# Fitting a helical minibinder to a MerR family regulator

How can a small protein cover a strip of leucines and isoleucines while accommodating the charged side chains along its edges? That is the problem posed by this largely helical site on a MerR family transcriptional regulator from Pedobacter. The binder meets it with two helices.

Target sequence: MENENLVLIAKFCLHYGVEPSFISALHDFGLISRLEIYQEHYLSVDDIRDVERMARLHYDLGINLEGIDAIATLLKQIDVLQQELMVAKNGLISFAPPAAGDDHNQINP

Starting binder: GEEEEKEELEEEIEEMEEEIREAKERLLEILAKILKKAASSKGDGNDKTPGHYNKTLLNLAKFFRDWLEDIEKKLEKIMKKAAKIKKKKKS

Every structure and outcome here is computed, and nothing has been measured at the bench. Each round alters the parent sequence, meaning the best binder so far. Residues belong to the binder unless marked as the target's.

## The first helix and its surroundings

Problem: Round 1 introduces p.Glu10Phe in the first helix. How does the variant compare with the starting binder?

Solution: It ranks higher and becomes the parent sequence. Glu10 rests against target Leu92, whereas Phe10 also reaches target Lys89 and Ile93. The ring probably suits these hydrocarbon surfaces, including the lysine's stem, better than a carboxylate does.

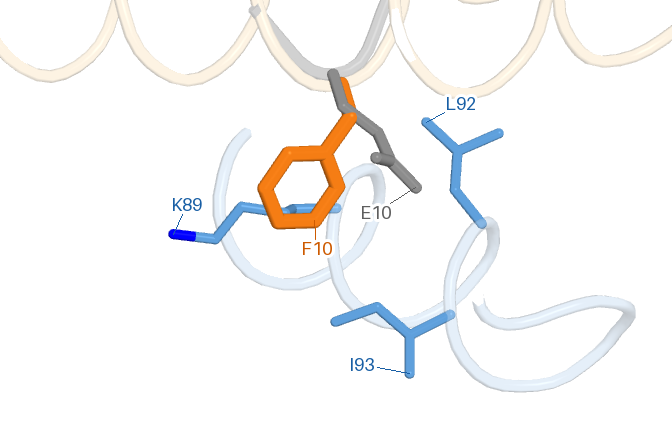
Close-up of p.Glu10Phe with the old side chain gray, the new one orange, and target Lys89, Leu92 and Ile93 blue. Each close-up shows one of several predicted models, with close polar atoms joined by dashes; the text counts only contacts that most of the models share.

Problem: What follows in round 2 from p.Ile13Val, p.Glu14Leu, p.Arg21Tyr and p.Ala38Trp?

Solution: The variant ranks far lower, with no reliable binding pose. In the parent, Ile13 lies against target Leu85, Ala88 and Lys89, and Ala38 against target Leu61; Glu14 and Arg21 only graze the target. Valine may leave a gap or tryptophan may crowd, but neither is tested alone.

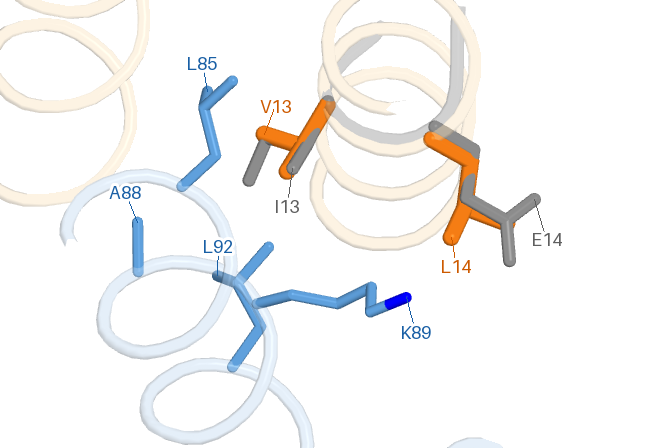
p.Ile13Val and p.Glu14Leu laid onto the parent's pose, with target Leu85, Ala88, Lys89 and Leu92.

Problem: Round 3 shortens an acidic side chain with p.Glu29Asp. What is the effect?

Solution: The ranking is essentially unchanged, and the parent stays. Neither side chain makes a lasting target contact, and both carry the same charge.

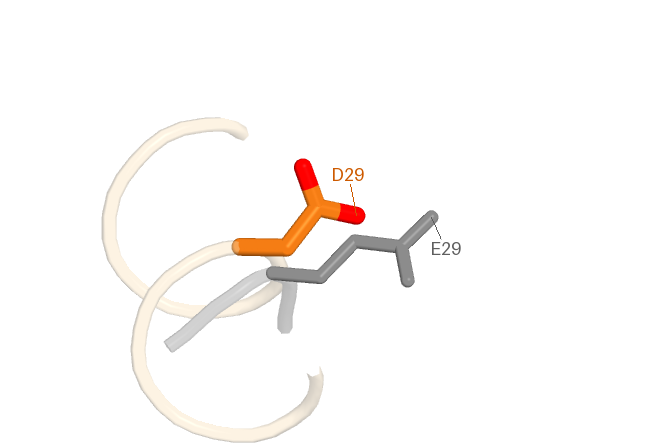
p.Glu29Asp, with no target residue near enough to draw.

Problem: How does p.Lys6Leu fare in round 4?

Solution: It ranks about level with the parent and is not kept. Lys6 touches target Phe95 and Ala96, while leucine retains only Phe95. Extra hydrophobicity seems to offer little at this edge.

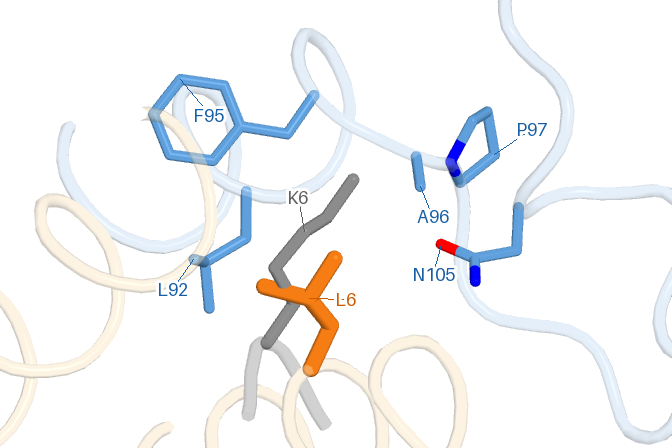
p.Lys6Leu with target Leu92, Phe95, Ala96, Pro97 and Asn105.

Problem: Round 5 tries p.Leu35Glu, farther along the helix. What happens?

Solution: The substitution is predicted to destabilize the complex and is dropped. Leu35 nestles against target Arg56, Leu57 and Leu61, but glutamate keeps only the arginine. Losing hydrophobic contact with the leucines is the likely cost.

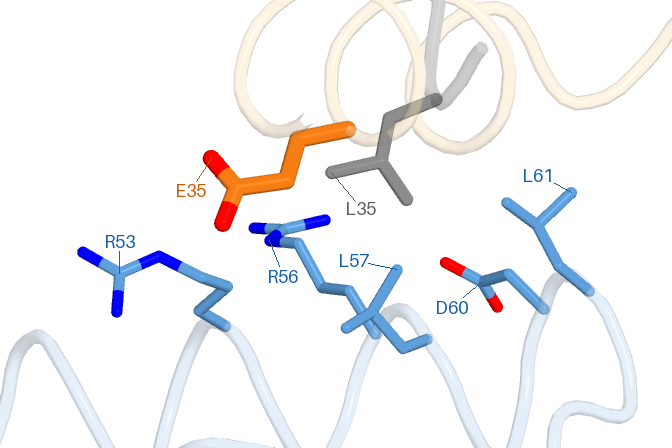
p.Leu35Glu with target Arg53, Arg56, Leu57, Asp60 and Leu61.

## Both helices along the hydrophobic strip

Problem: Round 6 combines p.Lys48Arg in the connecting loop with p.Tyr53Glu, p.Leu57Trp and p.Lys89Glu in the second helix. Where does it rank?

Solution: It ranks much lower, and its placement is uncertain. The parent's Tyr53 covers target Leu61, and its Leu57 meets target Ile63 and Ile71; neither lysine has a steady partner. Added charge or bulk at this nonpolar patch could be responsible, though the substitutions cannot be separated.

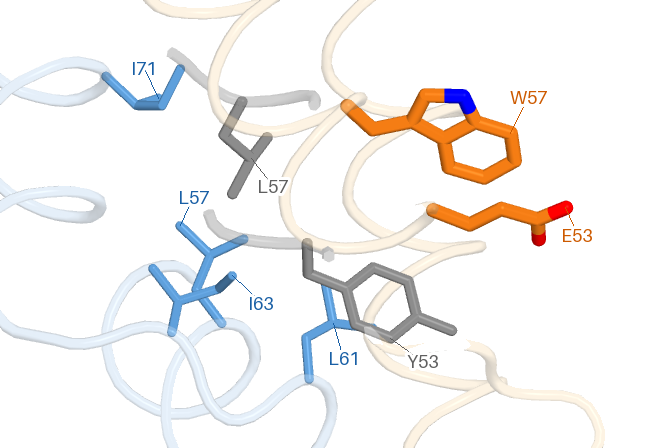
p.Leu57Trp and p.Tyr53Glu laid onto the parent's pose, with target Leu57, Leu61, Ile63 and Ile71.

Problem: What does exchanging isomers with p.Leu27Ile do in round 7?

Solution: The ranking barely moves, so leucine stays. Leu27 contacts target Leu74 and Leu75, and isoleucine only Leu74. The position appears to tolerate some change in hydrophobic shape.

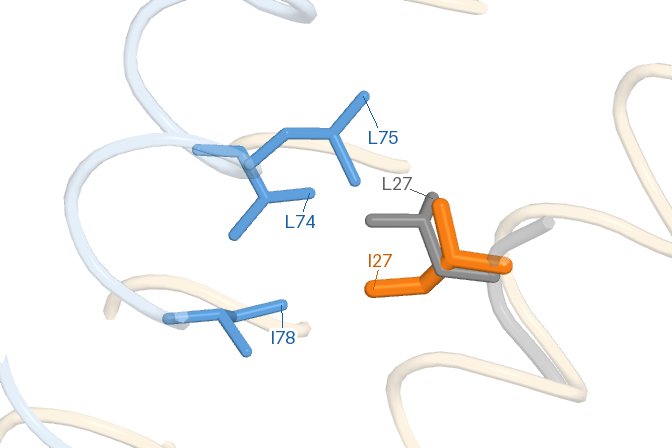
p.Leu27Ile with target Leu74, Leu75 and Ile78, the old binder laid onto the new pose.

Problem: Round 8 brings together p.Leu9Met, p.Tyr53Val, p.Leu75Tyr and p.Lys89Ile. What is the result?

Solution: This variant ranks lower and has no dependable pose. Before the change, Leu9, Tyr53 and Leu75 touch target Leu92, Leu61 and Leu85 respectively, while Lys89 has no steady contact. Reshaping several packing residues may spoil the fit, but this round singles out none.

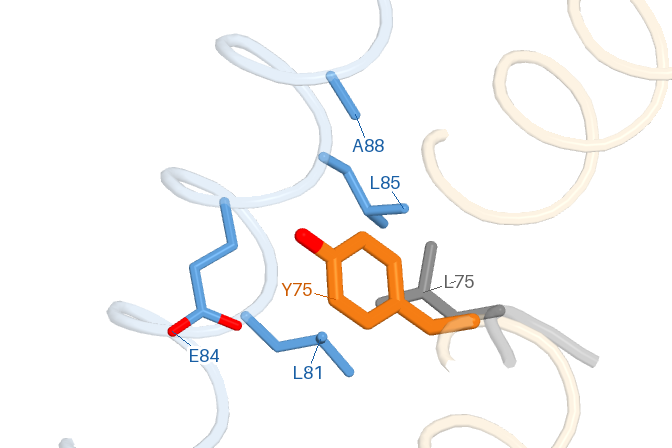
p.Leu75Tyr with target Leu81, Glu84, Leu85 and Ala88.

Problem: How do p.Glu17Gln, p.Leu27Phe, p.Leu68Ile and p.Glu72Gln fare together in round 9?

Solution: They are predicted to stabilize the complex, and all are carried forward. Phe27 adds target Ile78 to its leucine contacts. Ile68 keeps target Gln77 and Ile78 and adds Leu74 and Leu81, while position 72 largely withdraws from target Leu81. Gln17 trades a salt bridge to target Lys89 for a hydrogen bond, and Glu14 now pairs with that lysine. Fuller coverage of the strip may explain the gain, but the credit belongs to the set.

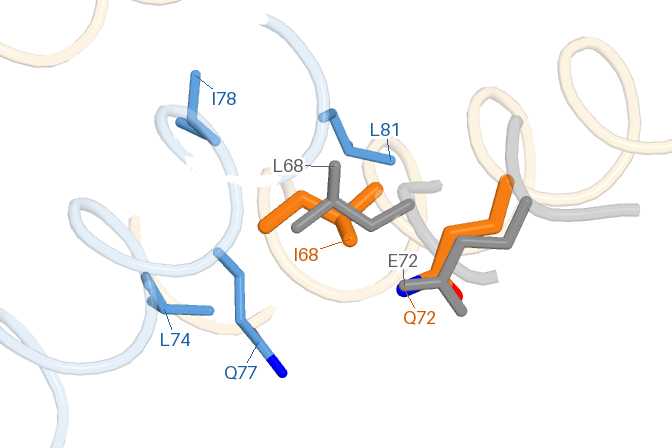
p.Leu68Ile and p.Glu72Gln with target Leu74, Gln77, Ile78 and Leu81.

## The ends and flanks of the site

Problem: Round 10 adds a hydroxyl with p.Phe10Tyr. How does the ranking respond?

Solution: It holds about steady, and phenylalanine remains. Both rings lie against target Lys89, Leu92 and Ile93, so the hydroxyl seems to add nothing.

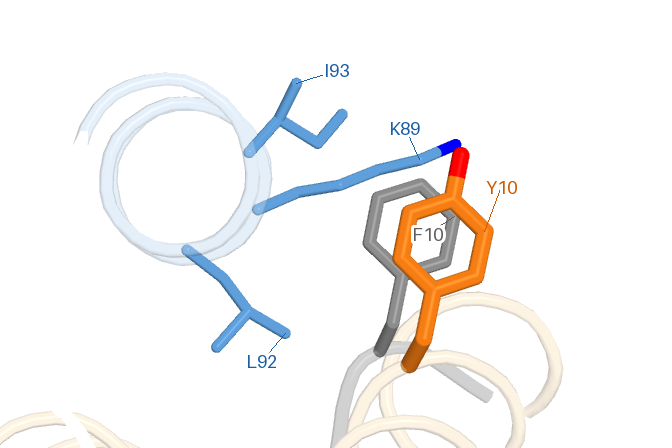
p.Phe10Tyr with target Lys89, Leu92 and Ile93.

Problem: What comes of p.Leu9Glu, p.Glu14Gln, p.Lys24Gln and p.Leu28Met in round 11?

Solution: The design ranks far lower, and no pose can be trusted. The glutamines remove the charges behind salt bridges from Glu14 to target Lys89 and from Lys24 to target Asp79. Position 9 becomes charged where it met target Leu92, and position 28 changes shape beside target Arg53 and Leu75. Any of these could contribute.

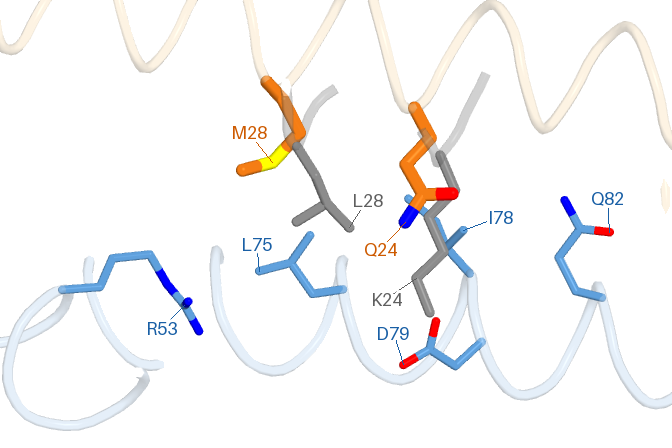
p.Lys24Gln and p.Leu28Met with target Arg53, Leu75, Ile78, Asp79 and Gln82.

Problem: Round 12 tests p.Leu35Asp. What does the shorter acid do?

Solution: It is predicted to destabilize the complex greatly. Asp35 forms a salt bridge with target Arg56, but loses target Leu57 and Leu61 and sits near the like charge of target Asp60. A bridge from Lys42 to that aspartate also disappears. As with glutamate, an acid apparently cannot replace leucine's packing.

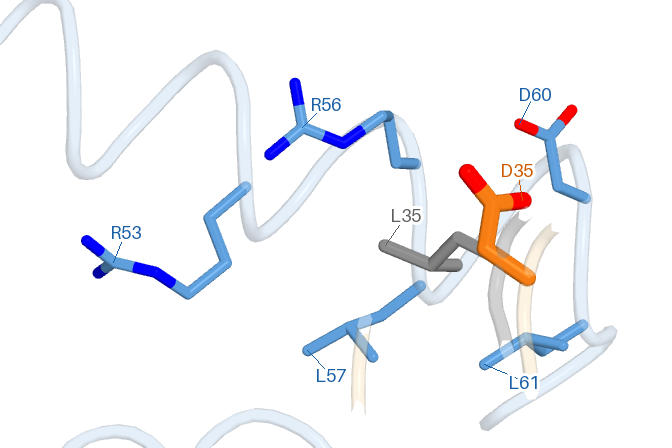
p.Leu35Asp with target Arg53, Arg56, Leu57, Asp60 and Leu61.

Problem: Round 13 pairs p.Leu31Ile with p.Ala39Arg. How does the pair compare?

Solution: It ranks higher and becomes the parent sequence. Position 31 moves from target Ile71 to target Arg53. Ala39 hardly reaches target Asp60, whereas arginine forms a salt bridge with it, despite lying near the positive target Arg56. That bridge is a plausible benefit, although neither substitution is isolated.

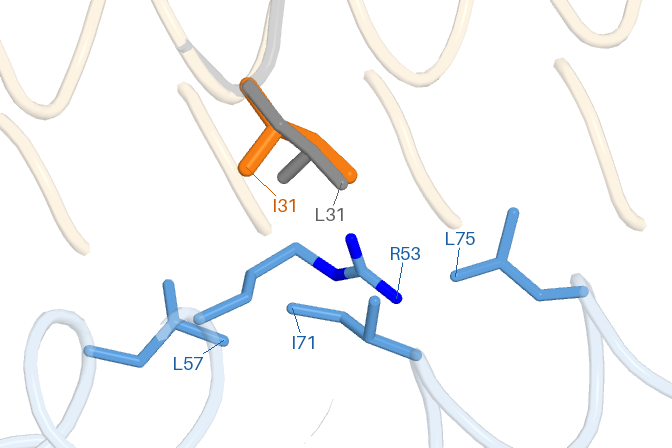
p.Leu31Ile with target Arg53, Leu57, Ile71 and Leu75.

## Packing positions across the interface

Problem: What is the outcome of p.Ile34Gln with p.Leu75Tyr in round 14?

Solution: The pair ranks far lower. Gln34 presses on target Leu61, which isoleucine only brushes, and Tyr75 keeps leucine's contacts with target Glu84 and Leu85. Elsewhere, Leu28 and Ile31 lose target Arg53. A polar amide may be a poor neighbor for a leucine, but both substitutions remain suspect.

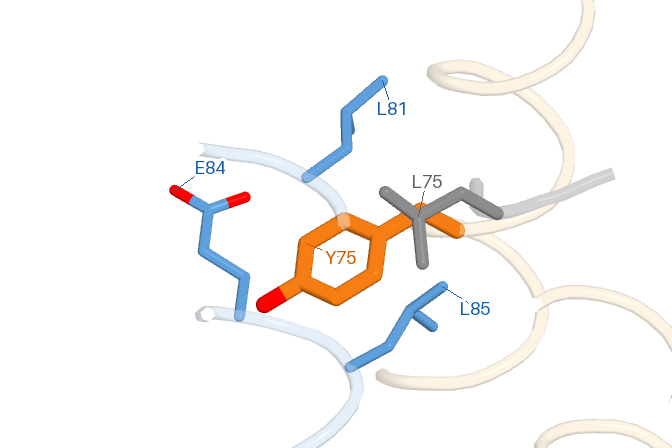
p.Leu75Tyr with target Leu81, Glu84 and Leu85.

Problem: Round 15 applies p.Leu75Tyr alone. Where does it stand?

Solution: It ranks lower, so Leu75 stays. Either side chain touches target Glu84 and Leu85, and these contacts do not explain the loss; the ring may simply fit less well. The steeper drop in round 14 suggests that p.Ile34Gln adds a cost in that combination.

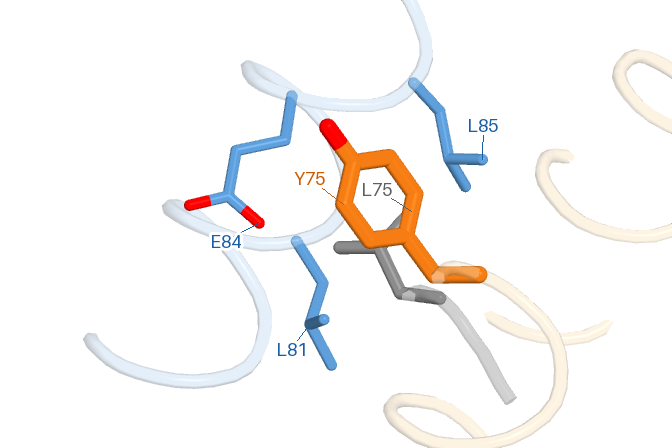
p.Leu75Tyr alone, with target Leu81, Glu84 and Leu85.

Problem: Round 16 combines p.Leu35Ala, p.Leu57Ile, p.Ile85Pro and p.Lys86Glu. What follows?

Solution: Strong destabilization is predicted, and the binder shifts on the target. Ala35 keeps target Leu61 but loses Arg56 and Leu57, while Ile57 preserves contact with target Ile63 and Ile71. Position 85 loses its faint touch on target Leu92, and position 86 leaves target Phe95. Reduced packing and a helix-disrupting proline are both possible causes.

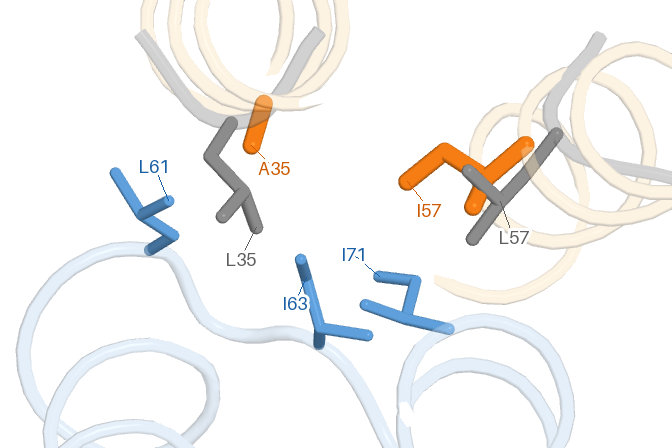
p.Leu57Ile and p.Leu35Ala with target Leu61, Ile63 and Ile71, the old binder laid onto the new pose.

Problem: How does p.Asn54Lys, early in the second helix, perform in round 17?

Solution: It ranks higher and is carried forward. In the parent, Asn54 only skims target Leu61 and Ile63, whereas lysine settles against Ile63. With no new salt bridge, its long hydrocarbon stem may be what helps.

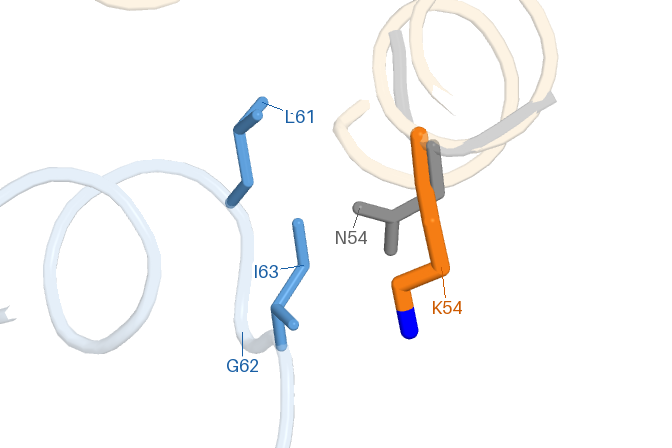
p.Asn54Lys with target Leu61, Gly62 and Ile63.

Problem: Round 18 replaces a ring with a branched chain through p.Phe10Leu. What changes?

Solution: The two designs rank about equally, and the parent is retained. Phe10 here touches target Lys89 and Ile93; leucine touches target Lys89 and Leu92. Sizeable hydrophobic surface seems to matter more than aromaticity.

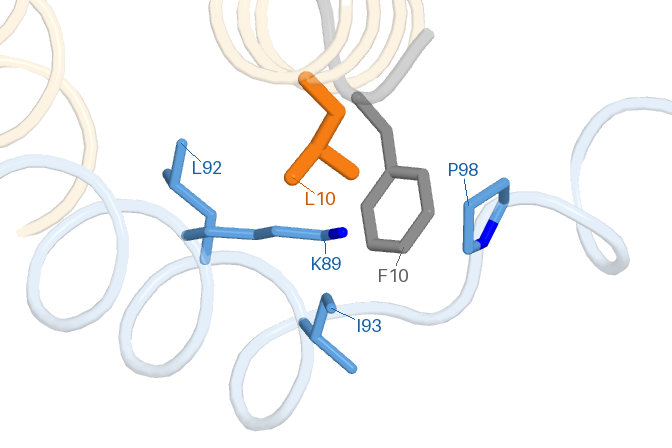
p.Phe10Leu with target Lys89, Leu92, Ile93 and Pro98.

## What the target asks of a binder

The best design comes from round 17 and ranks far higher than the start, with a confidently predicted interface. It carries p.Glu10Phe, p.Glu17Gln, p.Leu27Phe, p.Leu31Ile, p.Ala39Arg, p.Asn54Lys, p.Leu68Ile and p.Glu72Gln.

Final binder: GEEEEKEELFEEIEEMQEEIREAKERFLEIIAKILKKARSSKGDGNDKTPGHYKKTLLNLAKFFRDWIEDIQKKLEKIMKKAAKIKKKKKS

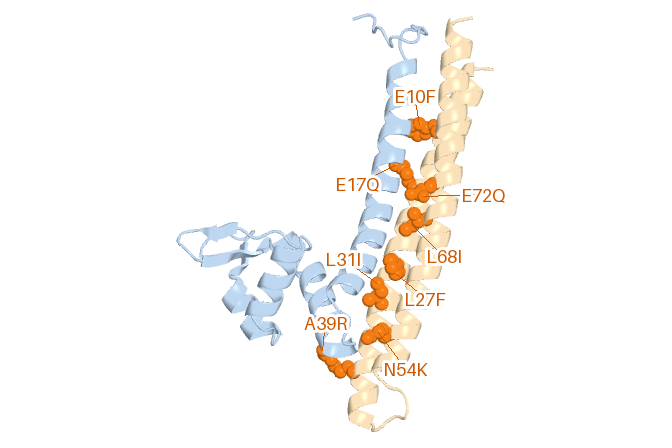
The whole final complex, with the target pale blue, the binder pale orange, and side chains that differ from the start as orange spheres.

The predictions favor hydrophobic coverage along the whole site. At one end, position 10 suits Phe, Tyr or Leu beside target Lys89, Leu92 and Ile93. In the middle, Ile13, Phe27, Ile68 and Leu75 cover the strip from target Leu74 to Ala88. At the other end, Leu35 fits against target Leu57 and Leu61, and the long Lys54 reaches target Ile63.

The best model places complementary charges along the flanks: Glu14 with target Lys89, Lys24 with target Asp79, and Arg39 with target Asp60, though none is tested alone. The predictions argue against acids at position 35, even one that makes a salt bridge, and against tyrosine at position 75. They also suggest caution with glutamine at position 34 and with putting charge or much greater bulk on the binder's packing face.